Designing a minibinder against a Kiloniella DUF2059 protein

A methionine sits on one of the target's helices, with greasy side chains to one side and acidic ones to the other. It belongs to a largely helical site on a DUF2059 domain-containing protein from Kiloniella, and the binder is a 75-residue miniprotein with two helices. All structures and changes in binding here are computed, not measured.

Target sequence: MFSLIVLPVQAETSSTEKTAIINELLEITQAENTAKLMGKAVVQNIYAGLKQANPNIPPRTLKIIEEVTIEMVEEDINSPSFREDIQRIYSKHFTTDELKEIVIFYKTPVGQKAISKMPLIIQESTANSQNKLQKIMPKIMLRLAKRFKEEGIEL

Starting binder: MSRRERRRAAIAAAGMRAIRAFTRRWRRRLSRRFHRELPGLFSPDQIDRLVEETTRRVFQSLTPQFRAFLATLPL

Folding the sequences together gives this model.
Amino acid sequence: MFSLIVLPVQAETSSTEKTAIINELLEITQAENTAKLMGKAVVQNIYAGLKQANPNIPPRTLKIIEEVTIEMVEEDINSPSFREDIQRIYSKHFTTDELKEIVIFYKTPVGQKAISKMPLIIQESTANSQNKLQKIMPKIMLRLAKRFKEEGIEL
Amino acid sequence: MSRRERRRAAIAAAGMRAIRAFTRRWRRRLSRRFHRELPGLFSPDQIDRLVEETTRRVFQSLTPQFRAFLATLPL
Repeated sequence: MFSLIVLPVQAETSSTEKTAIINELLEITQAENTAKLMGKAVVQNIYAGLKQANPNIPPRTLKIIEEVTIEMVEEDINSPSFREDIQRIYSKHFTTDELKEIVIFYKTPVGQKAISKMPLIIQESTANSQNKLQKIMPKIMLRLAKRFKEEGIEL
Repeated sequence: MSRRERRRAAIAAAGMRAIRAFTRRWRRRLSRRFHRELPGLFSPDQIDRLVEETTRRVFQSLTPQFRAFLATLPL
């Protein structure tokens, strides 16, 4: 999901060298594989949250939700606009020389370690957000149950 | 406010605009898929509620991931 950030900016003509360096940055950071792993983690957290908030939800329904959501994430990452958006963002905010420095950093052992630890860091950050949702979720479910009861809808 | 702070703020603001726009497009796509895949198990109203809840969780999950990415930039 990091790579899904899009800036609504008309980019000036970027050089072939700059485009190539941005493509190298995407490869060395494993941006597509990292985005797919992060997307799966998000989907798993949604699945767990929906199951907790809706204990009677049929397991087949939860599986359909999970499968559809994963498919949509992968479609977004595999689309041509994924790389185009990343090219636009990096090209606007960094010079060619700055991009070279970022690539050099990621090629170092510390840089490679940072890339490999990124999924774990995101998982821990996402879990903290889920803990906050668990505190709010009972209130949301109580409100929904009251609304459904008032309208004669049983969930 | 320093030039570096302004640059980080601009990237952060642009990123949040992109996440909101992505979330709106994603919600529409999700609604189409759920209304096709879940009939017979839930009413249309219940499916709309699931779409909204799922979409909100996607949005809330993307924000910490974006901030973690910003923290790894060597700038």

At the start, the binder's first helix runs past that methionine, target M72, and reaches target H93 and E98. Its second helix lies along target V42 and I46, and its tail meets target F94. Each candidate makes replacements in the best design so far, initially the starting binder.

How does the candidate with R29->Y and T54->V fare against the target?

Result: It is predicted to fare far better, and both replacements are kept. Binder R29 forms salt bridges with target E75 and D76. The tyrosine keeps its contact with target M72 and hydrogen-bonds to E75, while binder R25 takes over D76 as the pose shifts. On the second helix, valine swaps threonine's hydroxyl for a methyl and touches target I65 as well as I46. A nonpolar group plausibly suits these isoleucines, but neither replacement can take sole credit.

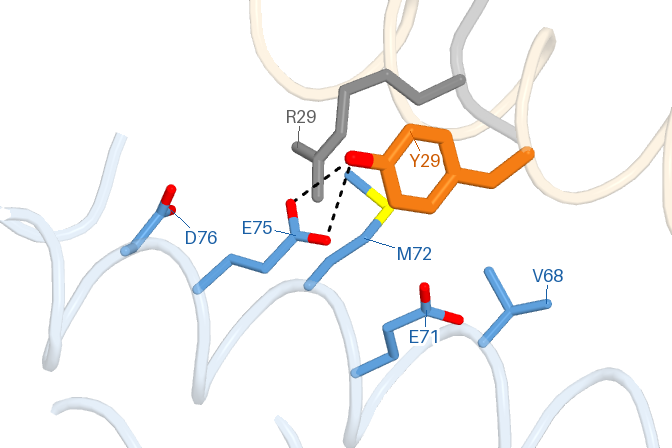
R29->Y near target M72, E75 and D76, with the old side chain gray, the new one orange and target residues blue. In every panel, a dashed line is a polar contact in that particular model; the discussion ignores those that don't recur across predictions.

Would R7->V, E37->A and L75->G make binding weaker or stronger?

Result: Much weaker, by prediction, so the candidate is dropped. It has no reliable modelled position on the target. Before the change, binder R7 hydrogen-bonds to the backbone of target H93 and pairs with E98, binder E37 pairs with target R60, and binder L75 touches target F94. The shorter side chains probably forfeit these widely spaced holds together.

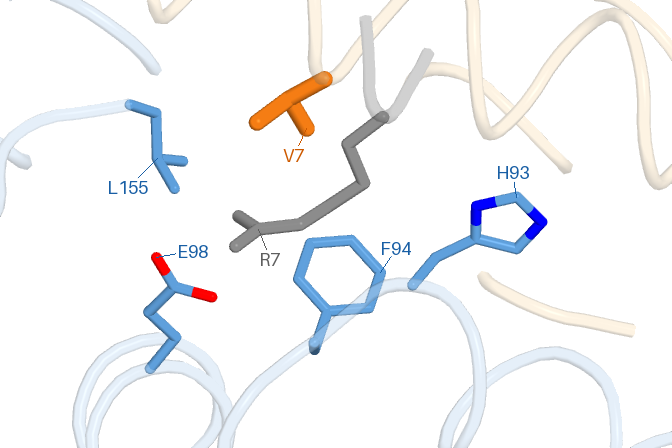
R7->V with target H93, F94 and E98.

What do F42->Y, R49->A and L75->F do to the bound state?

Result: The modelled bound state is stabilised, and all three carry forward. Binder Y42 keeps the contact with target P58, and its hydroxyl adds a hydrogen bond to T61. Where binder L75 reaches only target F94, phenylalanine meets Y90, F94 and I102, an aromatic and greasy cluster that seems suited to a ring. Binder position 49 has no lasting contact either way.

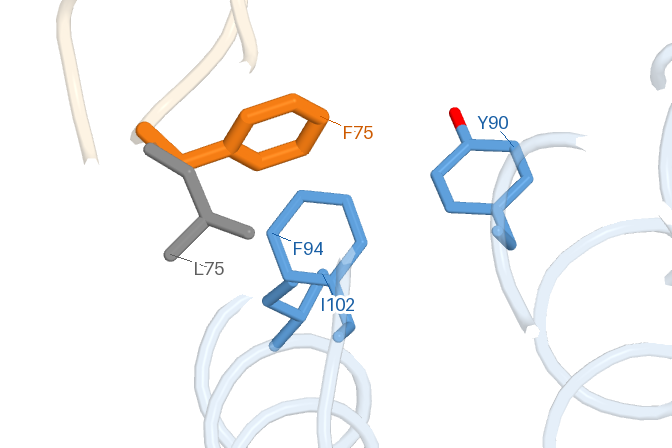
L75->F with target Y90, F94 and I102.

Does V58->A bind more tightly or more loosely than the best design so far?

Result: Neither; it is expected to bind about as well and is not kept. Binder V58 rests against target V42, whereas alanine only grazes V42 and I46. The pose shifts and binder I11 gains target H93 and F94, which may offset the loss.

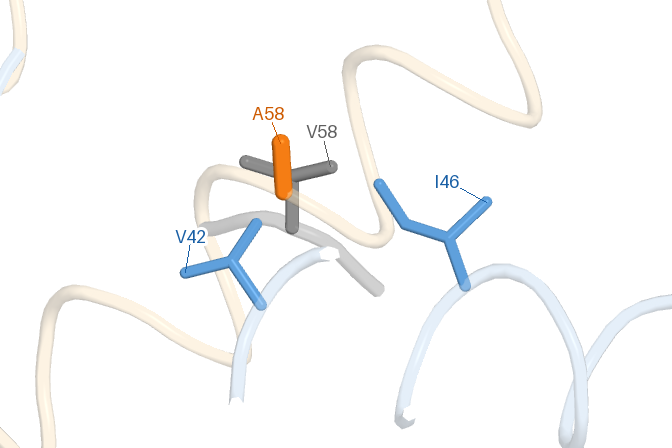
V58->A with target V42 and I46.

How does the candidate with E5->F, R33->K and F75->V fare?

Result: It is predicted to fare far worse and is set aside. Binder position 5 makes no persistent contact before or after. At binder 33, lysine trades a salt bridge with target E67 for one with E71 and loses I64, though it escapes the like charge of target R60. Valine at binder 75 no longer reaches target Y90. Thinner packing at both places may contribute, and the pose also shifts.

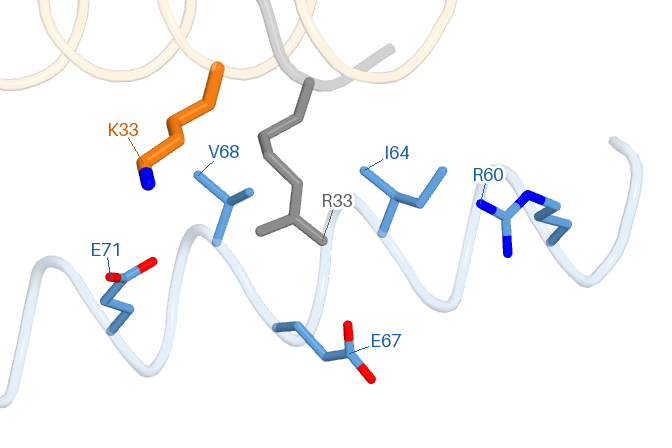
R33->K with target R60, I64, E67, V68 and E71.

Would A18->Y and L62->G weaken or strengthen binding?

Result: The prediction is much weaker binding, and neither is kept. Binder Y18 makes a hydrogen bond to target D76, where alanine has no steady partner. Glycine, however, removes the contact between binder L62 and target V42, and it tends to destabilise helices. The pose shifts, and the new bond evidently does not make up for what is lost.

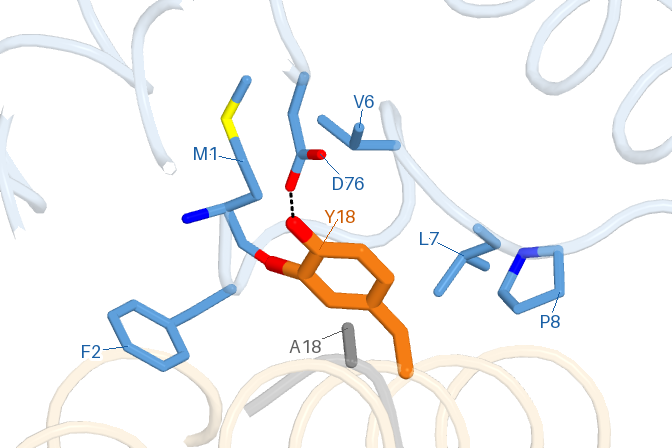
A18->Y with target D76 and residues near the target's N-terminus.

What is the impact of F34->L and E37->D on the bound state?

Result: The computed bound state is destabilised, so the best design so far stands. Binder F34 spans target T61, I64 and I65, but leucine reaches only I64. Binder E37 pairs with target R60 and leans on I64, while aspartate, one carbon shorter, hardly reaches either. Both replacements preserve the general chemistry, which suggests that reach matters here.

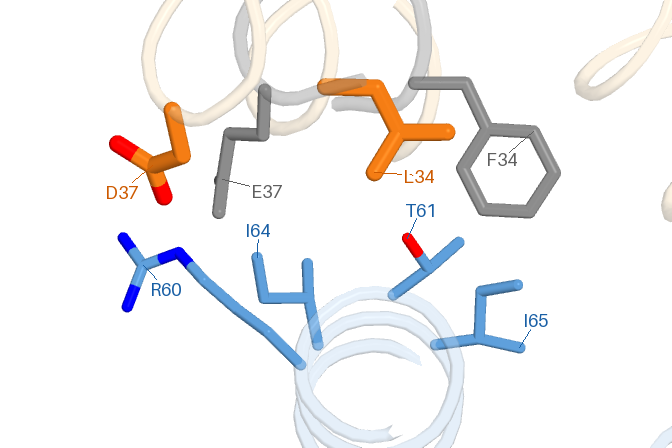
F34->L and E37->D with target R60, T61, I64 and I65.

With A18->V, L30->F and Y42->W, is binding tighter or looser?

Result: Far looser, as modelled, and the candidate is discarded. Binder V18 gains target I89, and binder F30 exchanges target I65 for T69 while keeping V68. Binder W42 retains the contacts with target P58 and T61 and adds I57. These local contacts do not explain the decline. The extra bulk may displace the binder, since the pose shifts and binder R3 loses target E98 while binder F22 loses target M72.

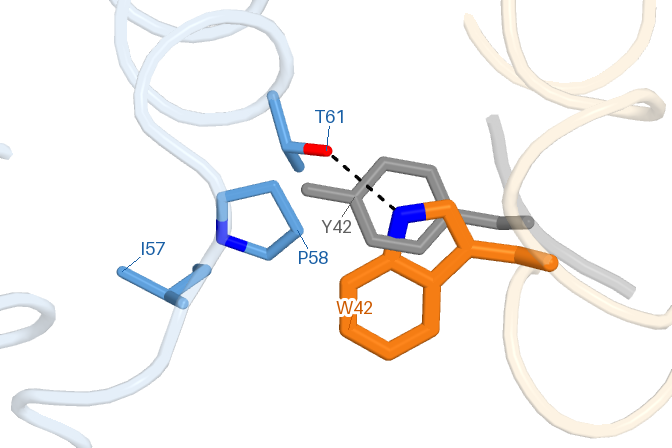
Y42->W with target I57, P58 and T61, the old binder laid onto the new pose.

How does W26->F fare against the best design so far?

Result: It is predicted to fare better and is kept. Binder W26 touches target I46, I65, V68 and M72 and hydrogen-bonds to T69. Phenylalanine gives up that bond and both isoleucines, settling against V68, T69 and M72. This lone replacement earns the credit despite touching less, perhaps because the smaller ring fits the helix face more comfortably.

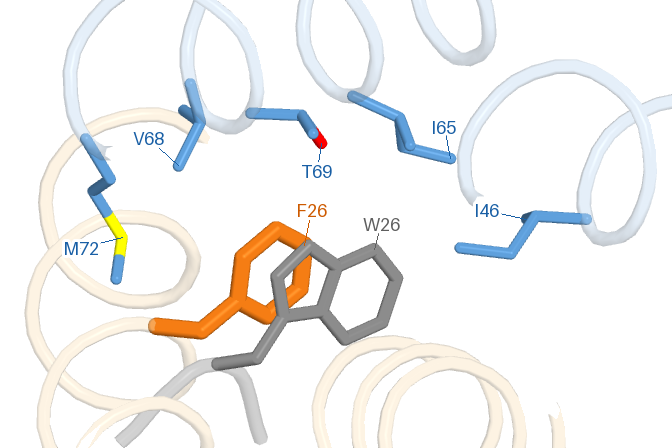
W26->F with target I46, I65, V68, T69 and M72.

Would F26->L and P74->K give weaker or stronger binding?

Result: Much weaker binding is expected, and both are dropped. Leucine at binder 26 keeps only target M72, losing V68 and T69. Binder P74 lies against the rings of target F105 and Y106, whereas lysine leaves them and just brushes target I153 in a shifted pose. Both the aromatic ring and the compact proline may be missed.

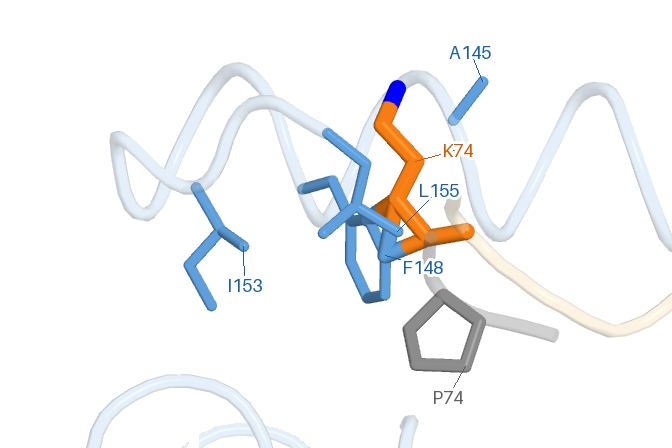
P74->K with target A145, F148, I153 and L155, the old binder laid onto the new pose.

How do F22->L, F66->H and F69->E affect the bound state?

Result: It is predicted to be greatly destabilised, and nothing carries forward. No dependable pose emerges. Beforehand, binder F22 touches target M72 and V73, binder F66 touches target M1, and binder F69 touches target F2 and M118. All these partners are hydrophobic, so smaller or polar side chains, especially a charged glutamate, are plausibly poor matches.

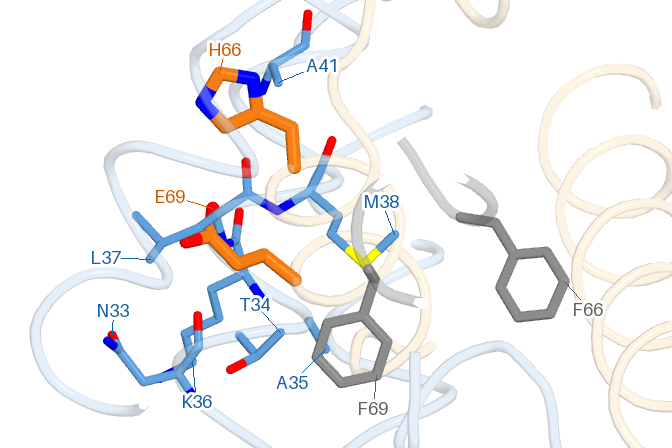
F69->E and F66->H near target L37, M38 and A41, the variant laid onto the earlier design's pose.

Does the candidate with F26->K, E53->Y and R57->K bind more tightly or more loosely?

Result: Far more loosely, according to the prediction, so it is not kept. Binder K26 retains target M72 and pairs with D76 but abandons V68 and T69. Binder Y53 meets target I46 and L50, where glutamate only skims L50. At binder 57, lysine leaves target G49 and L50 for I46 and a hydrogen bond to N45. These contacts belong to a different pose, so they are not simple additions to the earlier interface.

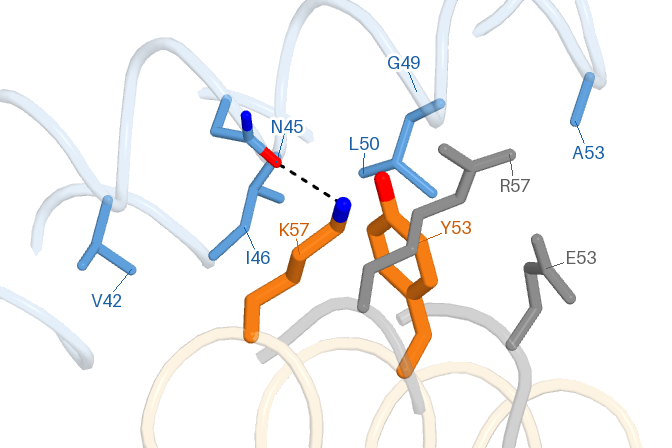
R57->K and E53->Y with target N45, I46, G49 and L50.

How does the candidate with Y29->R, P64->L and F69->W fare?

Result: It is predicted to fare better and becomes the best design so far. Binder R29 keeps target V68 and M72 and makes a salt bridge with E75 in place of tyrosine's hydrogen bond. Binder L64 touches target T126 just as proline does, but should suit a helix better. As the pose shifts, binder W69 meets target M38 and I122 instead of F2 and M118. The credit cannot be divided, and since position 29 has changed in both directions in improved candidates, neither residue is shown to be superior there.

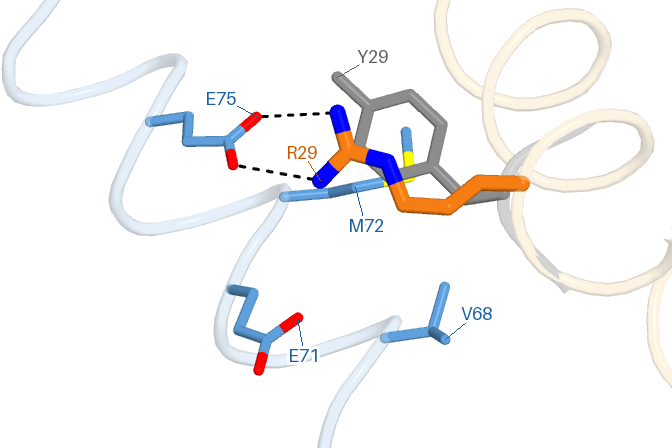
Y29->R with target V68, E71, M72 and E75.

Would V54->A bind weaker or stronger?

Result: Probably neither; predicted binding is roughly equal, and valine stays. Alanine at binder 54 keeps target I46 and loses I65. That extra contact appears dispensable in this design, so it is a doubtful explanation for the earlier gain with T54->V.

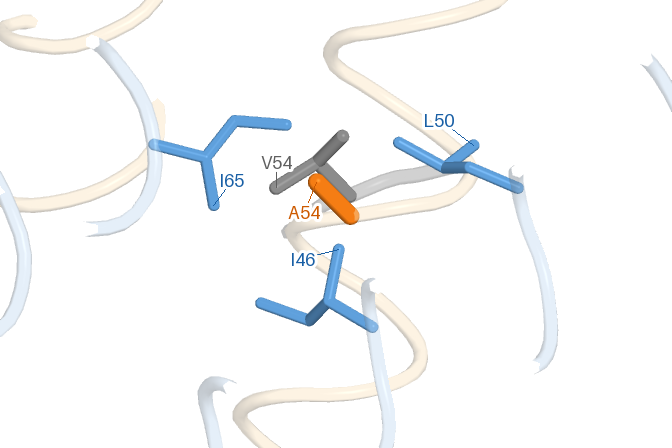
V54->A with target I46, L50 and I65.

What do L30->D, Y42->S and F75->H do to the bound state?

Result: They greatly destabilise it in the model and are discarded. Binder position 30 loses target I65 and V68, position 42 loses target P58 and T61, and position 75 loses target Y90, F94 and I102. None finds a steady new partner in the shifted pose. Smaller, more polar side chains appear ill suited to these largely nonpolar patches.

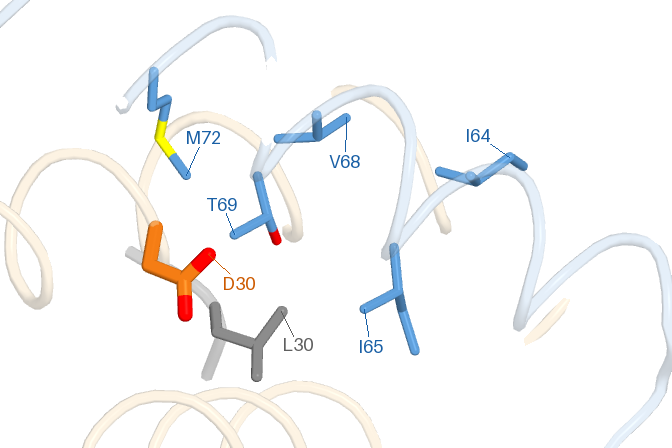
L30->D with target I64, I65, V68, T69 and M72.

With A14->I, F22->V and E37->R, is binding tighter or looser?

Result: It is computed to be far looser, and the candidate is dropped. Binder position 14 moves from target I89 to H93, and valine at binder 22 loses target M72 and V73. Binder R37 keeps target I64 but pairs with E67 instead of R60. The pose shifts, and binder R7 loses its backbone hydrogen bond to target H93. The lost ring and reversed charge may both contribute.

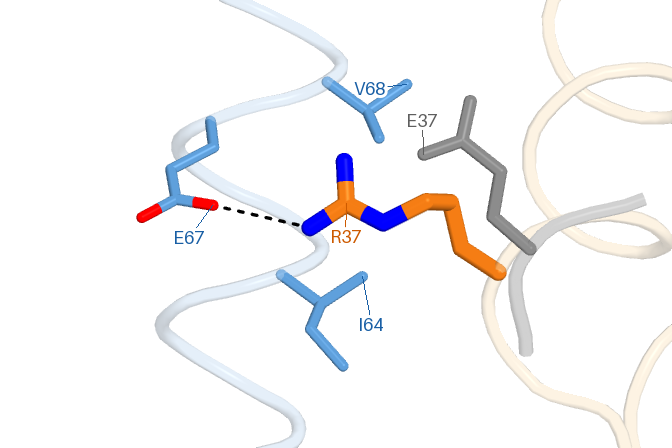
E37->R with target I64, E67 and V68, the old binder laid onto the new pose.

The best design overall comes from the candidate with Y29->R, P64->L and F69->W. It also carries W26->F, F42->Y, R49->A, T54->V and L75->F, and position 29 is back to its original arginine. It is predicted to bind far better than the starting binder, with a confidently modelled interface.

Final binder: MSRRERRRAAIAAAGMRAIRAFTRRFRRRLSRRFHRELPGLYSPDQIDALVEEVTRRVFQSLTLQFRAWLATLPF

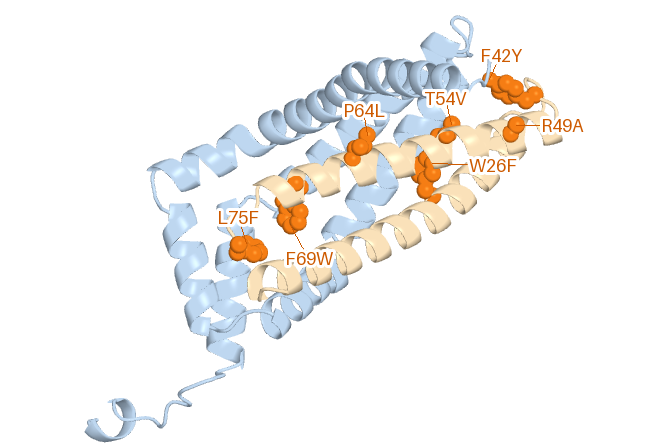
The final complex, with the target pale blue, the binder pale orange and side chains that differ from the start as orange spheres.

What does this target want from a binder? The predictions favor well-fitted hydrophobic side chains along the target helix from T61 to V73: binder F22, F26, L30 and F34, with phenylalanine preferred over tryptophan at 26. They also favor binder Y42 beside target P58 and T61, binder L62 against target V42, and binder W69 against target M38 and I122. In the tail, they favor binder P74 by target F105 and Y106, and binder F75 among target Y90, F94 and I102.

Around this packing, the favored designs place binder R7 by target H93 and E98, binder R25 by target D76, binder R33 by target E67 and binder E37 by target R60. Binder position 29 accepts arginine or tyrosine beside target E75, and positions 54 and 58 each tolerate alanine.

The predictions argue against shrinking the phenylalanines or making their positions polar, shortening or reversing the charge at binder 37, putting glycine at contact positions, and adding bulk at binder 18, 30 and 42 together. Most of these preferences come from combined replacements, so they are less certain for any single position.